# A minibinder against the fatty acid metabolism regulator protein

The target was the fatty acid metabolism regulator protein from Alphaproteobacteria.

Target sequence: MLPIGEPKFRRRPANRPAEIVAAALEVFAERGFQAARLEEVARRAGVSKGALYLYFETKEELFRAVVTDTIAPNLHQAAALSHIEAPFEPTVRAIFAMLAQKVLADQRISGVVKLVIAESRNLPELAVIWHENMVAPAVKLASQLIEAGQRQGAVRDGDARYFAMGLMGPVLLGALWRETFEPIGAEPVRIDRLIAQHVDTCLKGMRP

Starting binder sequence: DEDEDDDYLVPAIGALFSILEYIEEEADGDPEYVAQLLKSLQELLKSVRKTFGDREEARRPLEFLLDIVEELKKKLENR

In silico complex, binder last:
């Protein structure tokens, strides 16, 4: 009676770029950037090599998409929180709790960090992509939040950019610790606890 | 003006949901940290409600989040 017609529930495969990007991150993390092959990325994404090339002509373009798809939504959420007229310290604590959750939930973020550091000497375009799409916007956002805190009397005198970089430092160290030192037997780091204690320390030291 | 406010509403609500999800996963963790984070989340939620509370698409999510935060604070105080 009712037709087995076009299903209302059918998932559209309109997100083929997203599937390719997810597969690319896995291949880059496993092989390193130079050894990674687009053919292997296509295979893991379940697409033909030709279909992959419809979206991405080079590994560099694909890496840019990896960076923007993995990181950009988190950066937009942090930006949104920073634009709310809310007290400075609760805003910072919330942003860094969100970042801690994202790093715990997605080991790919740590993998991207390690990839850029390990490869950028010979492939400076990876550092350019990472800097343009994540590092520079994140430092700018944090600096603007700190400057607003200074204008409101919540933060003491000091270079807002250096306050921002100081807040962000242990996130980088925690990611590198997980990727580099834990595999050789070093004691694991609870990145969320490291970040929480660090943020609390910094906020206390940043008060007027 | 009003259009700039729309630029931040959806991602801000999404961020607040993400923070709440993290808190729920860490509910048995460090109680002092969880209490501090719940206080911070509550302050942010009140600020978002002040800024966007007239917006129909924001009202229900914000009240839902505020109710859950209050429930979690009570559970933590009773532990």
């Amino acid at each position: 009676m009712l037709p087995i017609g076009e299903p209302k529930f059918r998932r559209r495969p309109a997100n083929r770029p997203a599937e390719i990007v997810a597969a690319a991150l896995e291949v880059f993390a496993e092989r390193g950037f130079q050894a990674a092959r687009l053919e292997e990325v296509a295979r893991r994404a379940g697409v033909s090599k030709g279909a992959l090339y419809l979206y991405f002509e080079t590994k560099e373009e694909l890496f840019r998409a990896v960076v923007t798809d993995t990181i950009a939504p988190n950066l937009h959420q942090a930006a949104a929180l920073s634009h709310i007229e809310a007290p400075f310290e609760p805003t910072v604590r919330a942003i860094f709790a969100m970042l801690a959750q994202k790093v715990l939930a997605d080991q790919r973020i740590s993998g991207v960090v390690k990839l850029v550091i390990a490869e950028s000497r010979n492939l400076p375009e990876l550092a350019v992509i990472w800097h343009e799409n994540m590092v520079a916007p994140a430092v700018k956002l944090a600096s603007q939040l700190i400057e607003a805190g200074q204008r409101q009397g919540a933060v003491r005198d000091g270079d807002a950019r250096y306050f921002a970089m100081g807040l962000m430092g242990p996130v980088l160290l925690g990611a590198l610790w997980r990727e580099t030192f834990e595999p050789i037997g070093a004691e694991p780091v609870r990145i969320d606890r490291l970040i929480a204690q660090h943020v609390d320390t910094c906020l206390k030291g940043m008060r007027p | 003006d009003e259009d700039e406010d729309d630029d931040y509403l959806v991602p801000a609500i999404g961020a607040l949901f993400s923070i709440l999800e993290y808190i729920e996963e860490e509910a048995d963790g460090d109680p002092e940290y969880v209490a501090q984070l719940l206080k911070s989340l509550q302050e942010l939620l009140k600020s978002v409600r002040k800024t966007f509370g007239d917006r129909e698409e924001a009202r229900r999510p914000l009240e839902f989040l505020l109710d859950i935060v209050e429930e979690l604070k009570k559970k933590l105080e009773n532990r």

All structures and binding changes described here were predicted by computation, and none was checked by measurement.

## The faces of the binder's two helices

The first variant combined L16F and Y33S. Binder L16, in helix 1, had rested against target L81, and Y33, in helix 2, against target A196. The predicted change in binding was a large decrease. F16 still met L81, but S33 had no steady partner. A crowded ring, the lost tyrosine contact or both may have been responsible.

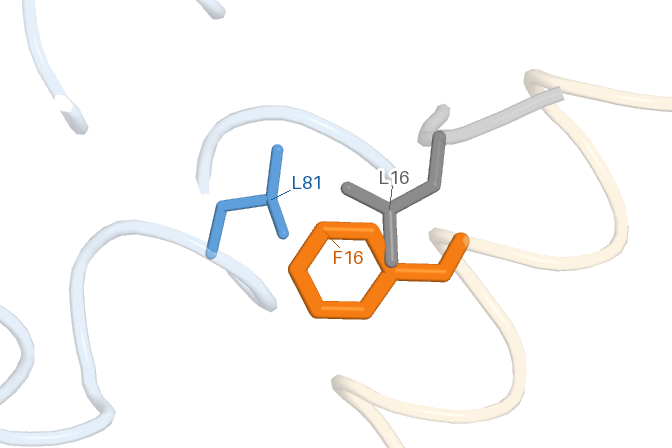
L16F beside target L81, with the old side chain in gray, the new one in orange and target residues in blue. In every panel, a dashed line is a polar contact in that particular model; the description keeps to bonds found in a majority of the models.

G14Q and S40I were tried on the starting design, where G14 had grazed target Q77 and S40 had lain against target P90. Modelled affinity slipped. Q14 reached Q77 and I40 met target R93 and A94, but binder Q36 lost its hydrogen bond to R93. The branched isoleucine may have been too bulky for this close approach.

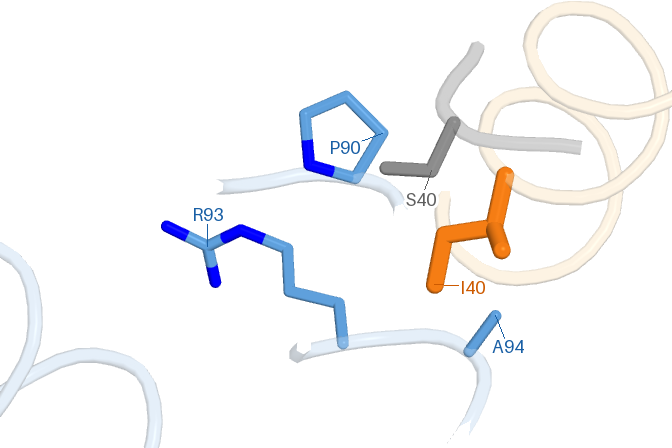
S40I with target P90, R93 and A94.

L37I and E43Q altered helix 2, where L37 had touched target A97 and E43 target P90. The calculation flagged a loss of affinity. Both new residues kept those partners, while binder P11 left target A80 and Y22 stopped packing against target D192. The local contacts did not explain the result.

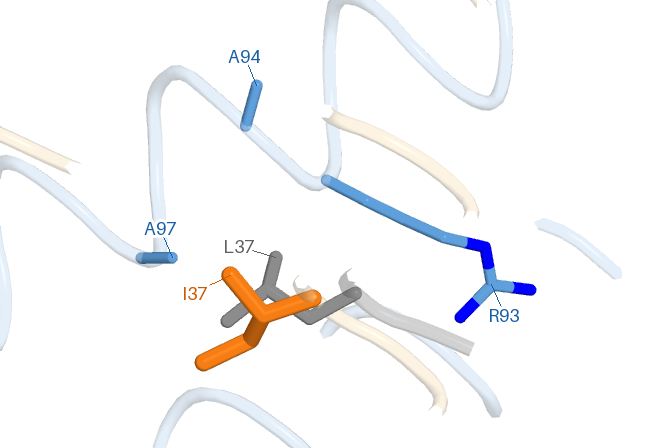
L37I with target R93, A94 and A97.

Y33R and S47A replaced the binder's contacts with target A196 and A86, respectively. On balance, predicted binding was essentially unaffected, and neither substitution was kept. R33 formed a salt bridge with target D192 but sat near the target's positive R190 and R193, so attraction and repulsion may have cancelled. A47 touched target I84 as well as A86.

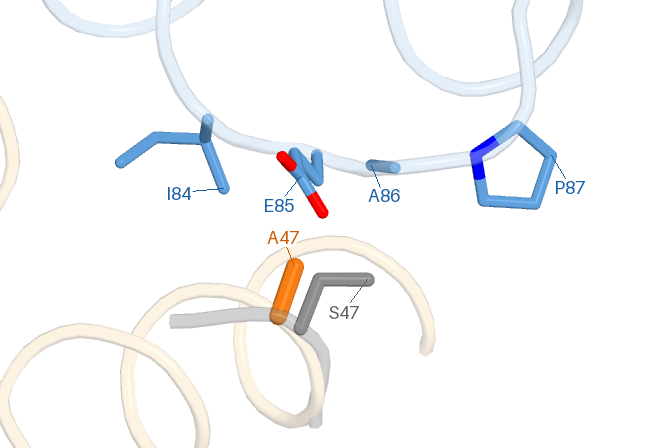
S47A with target I84, E85, A86 and P87.

Q36T was paired with L37I. Binder Q36 had lain along target R93 and hydrogen-bonded to it, while L37 had covered target A97. The computed change was a decrease in binding. T36 made no lasting contact, and I37 only brushed A97. Threonine probably lacked the reach of glutamine, and branching near the backbone may have suited neither position.

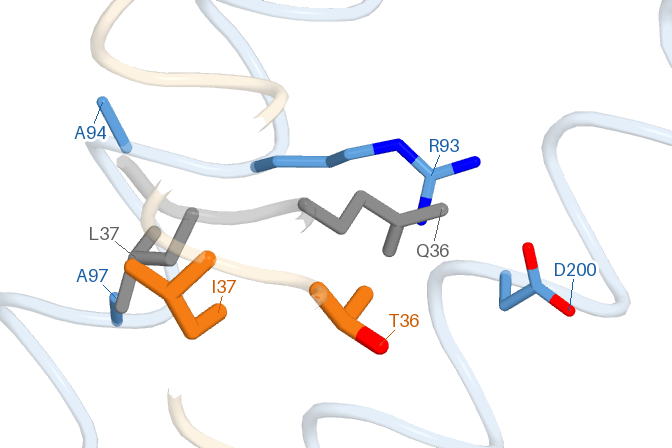
Q36T and L37I with target R93, A94, A97 and D200.

## The target surface from H76 to T91

P11Q and A12M came early in helix 1, where both old residues had touched target A80 and P11 had also met target H76. Predicted affinity fell steeply. No reliable bound arrangement emerged, so the new contacts were unknown. Long side chains may not have fitted where compact ones had let the helices approach closely.

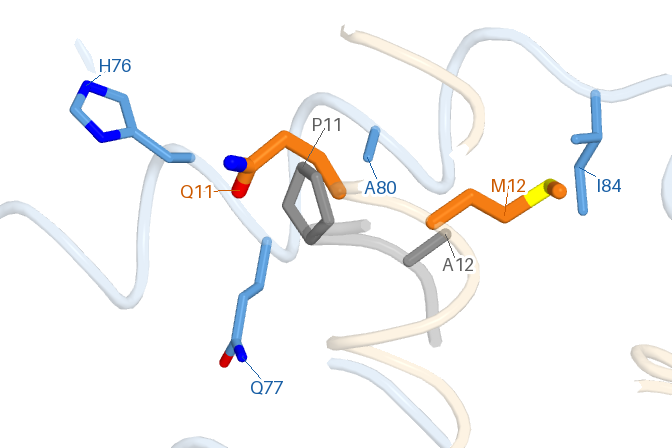
P11Q and A12M with target H76, Q77, A80 and I84.

Y8W and A12I changed the same region. Binder Y8 had lain against target A80 and H83, with a hydrogen bond to H83, and A12 had touched A80. The model indicated an affinity loss. W8 added target H76 and I12 added target I84, but the hydrogen bond disappeared, as did the contacts of binder L16 with L81 and L37 with A97. The extra bulk may have disturbed the fit farther along.

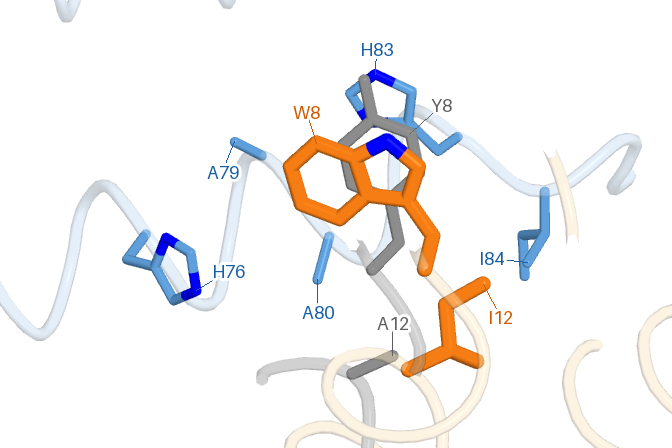
Y8W and A12I with target H76, A79, A80, H83 and I84.

The next variant carried D28S and L44V. Binder D28, in a loop, had no steady partner, while L44, in helix 2, had touched target P90 and T91. The predicted result was improved binding, and this became the best design so far, with both substitutions carried forward. S28 remained free of the target and V44 kept only P90. Binder Y8 gained target A79, and E26 lost both its salt bridge to target R190 and its closeness to the like-charged D192. A smaller residue at 44 may have eased the fit, though an effect of the loop change could not be excluded.

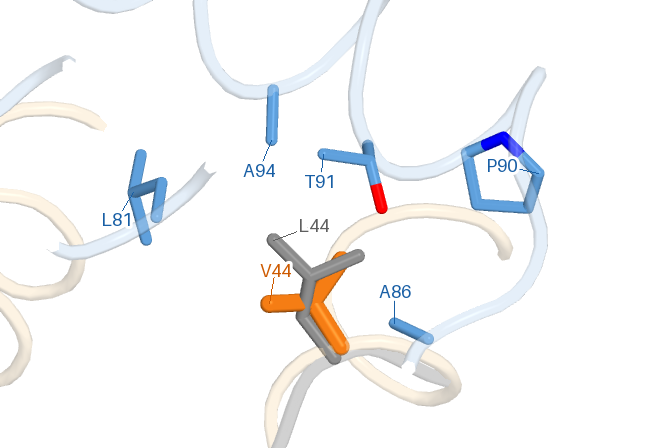
L44V with target L81, A86, P90, T91 and A94.

## The target surface near Q101, D192 and R93

A15S and Y22W were made on this new background. Binder A15 had touched target Q77 and L81, while Y22 had lain across target A97, Q101 and D192 and hydrogen-bonded to D192. Predicted binding decreased. S15 kept L81 and bonded to the backbone of Q77, but W22 retained only Q101. Tryptophan lacks the hydroxyl that probably tied tyrosine to the aspartate.

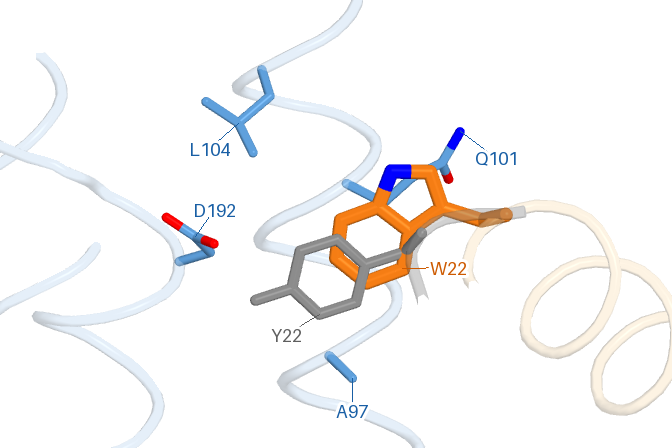
Y22W with target A97, Q101, L104 and D192.

L37F and F52W enlarged two helix 2 residues, of which L37 had touched target A97 and F52 had just skimmed target I84. Computed affinity declined. F37 stayed on A97, W52 settled against I84, and binder E26 formed salt bridges with target R190 and R193. However, Q36 lost its hold on target R93, perhaps displaced by the neighbouring ring.

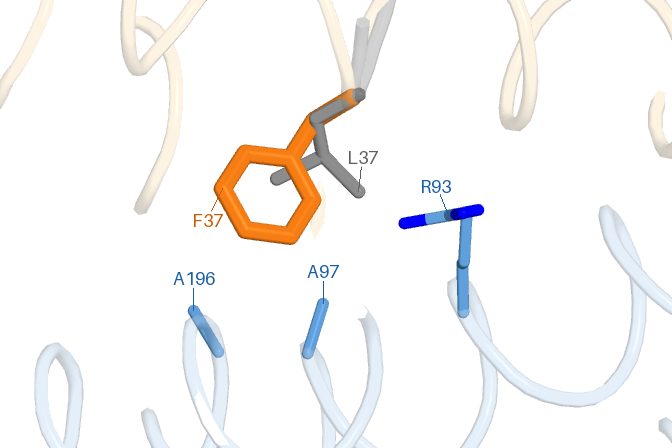
L37F with target R93, A97 and A196.

Y22D and E43D put aspartate in place of the tyrosine spanning target A97, Q101 and D192 and the glutamate on target P90. The prediction pointed to a large affinity loss. D43 still touched P90, but D22 reached only Q101. Removing the ring and hydroxyl, and bringing negative charge toward the acidic D192, offered a plausible explanation.

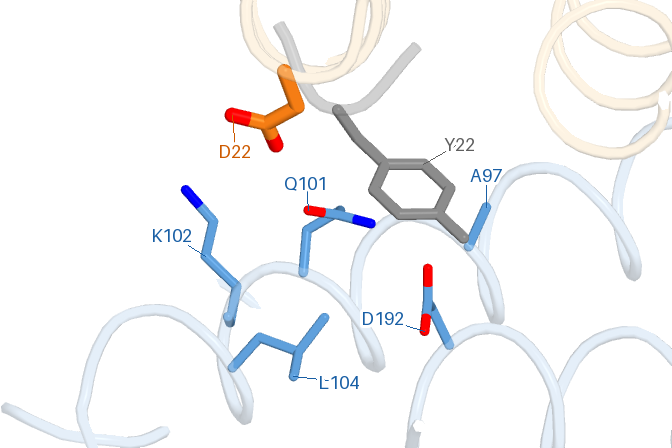
Y22D with target A97, Q101, K102, L104 and D192.

E26F and Q36Y were tried together. Binder E26 had made a backbone hydrogen bond with target R190, and Q36 had packed and bonded with target R93. The modelled outcome was much poorer binding. Y36 preserved both interactions with R93 and F26 met target Q101, but the binder shifted and Y22 lost D192. Accommodating the new rings may have cost that polar anchor.

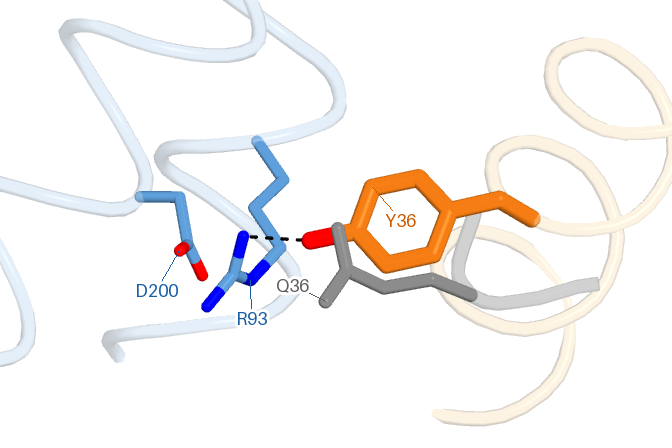
Q36Y with target R93 and D200.

P11Q and Q36T were then combined. In the best design so far, P11 had rested on target H76 and Q77, and Q36 had bonded to target R93. The expected change was a decrease in binding. Q11 only grazed H76, Q77 and A80, while T36 touched R93 without a hydrogen bond. Either the looser packing or the missing bond could have accounted for it.

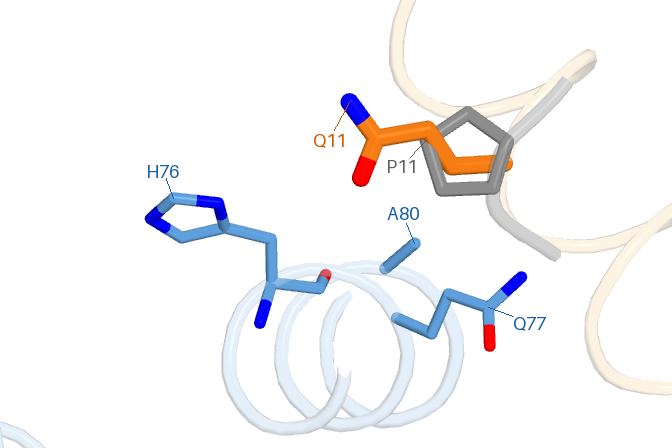
P11Q with target H76, Q77 and A80.

## Around the target's M98, P90 and H76

I19A and S47A each introduced alanine. Binder I19, in helix 1, had touched target A94 and M98, while S47 had met target A86 and hydrogen-bonded to the backbone of target E85. Predicted affinity climbed, and both substitutions were carried forward in the new best design so far. A19 lay against A97 and M98, and A47 kept A86 without the bond. Binder S18 gained M98, and E21 formed a hydrogen bond with target Q101. Trimming position 19 probably let helix 1 settle closer. S47A had earlier appeared neutral alongside Y33R, but neither alanine was tested alone.

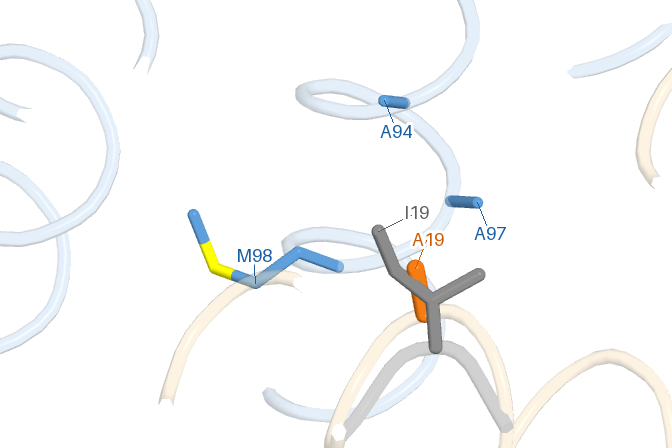
I19A with target A94, A97 and M98.

S40R and F52W followed on that design, where S40 had touched target P90 and R93, and F52 target I84. The calculation flagged a severe affinity loss. It yielded no trustworthy placement of the binder, leaving the cause uncertain. A long, positive arginine beside target R93 could have brought both crowding and repulsion.

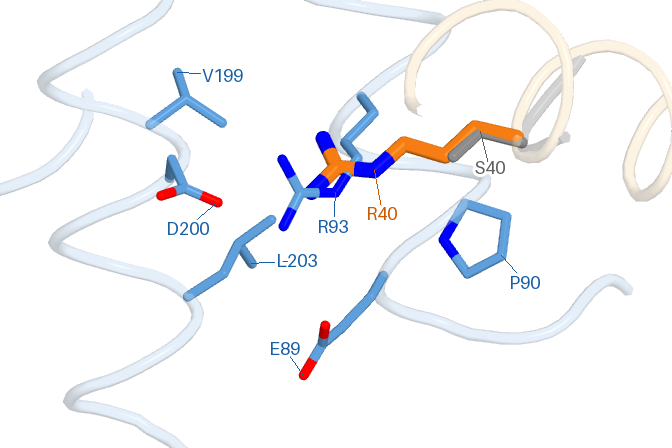
S40R, with the variant overlaid on the earlier design's pose, near target E89, P90, R93 and D200.

D7Y and G14Q changed helix 1, where D7 had no lasting target contact and G14 had skimmed target Q77. Overall, predicted binding was about the same, and neither was kept. Y7 lay against target H76 with a backbone hydrogen bond, and Q14 bonded to Q77, while binder P11 lost target A80. The new bonds may have done little more than replace bonds to water.

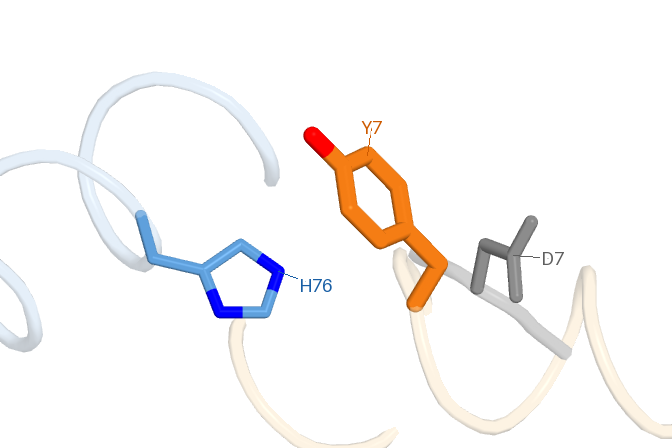
D7Y with target H76.

## The interface as a whole

The best design overall carried I19A, D28S, L44V and S47A. It was predicted to bind better than the starting design, with a confidently modelled interface.

Final binder sequence: DEDEDDDYLVPAIGALFSALEYIEEEASGDPEYVAQLLKSLQEVLKAVRKTFGDREEARRPLEFLLDIVEELKKKLENR

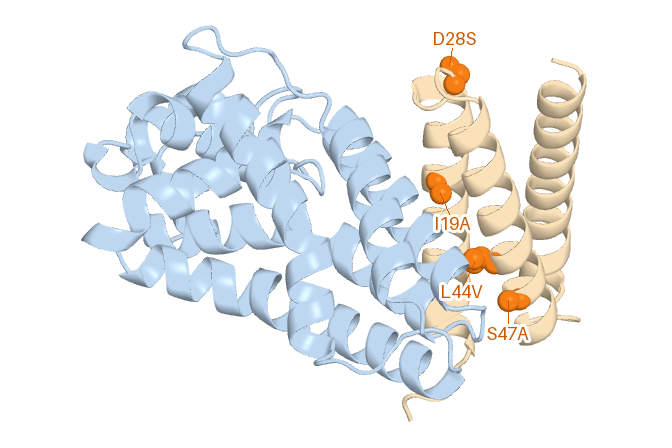
The whole final complex, with the target in pale blue, the binder in pale orange and the side chains that differ from the start as orange spheres.

Because substitutions always came in pairs, preferences at single positions remained inferences. The predictions favored compact side chains against the target's largely nonpolar surface: binder P11 and A15 along target H76 to L81, A19 at A97 and M98, S40 and V44 at P90, and A47 at A86. They also favored keeping A12 small, leucine at 16 and 37 against target L81 and A97, and F52 against target I84.

Around this packing, the predictions favored residues that both lay against a partner and hydrogen-bonded to it: binder Y8 with target H83, Y22 with D192, and Q36 with R93. Binder E21 added a similar contact with target Q101. Variants that replaced Y8, Y22 or Q36, enlarged positions 12, 16, 37, 40 or 52, or put like charge near target D192 or R93 with D22 or R40 were all predicted to bind less well. Close fit with those polar anchors intact was favored over added bulk or extra contacts.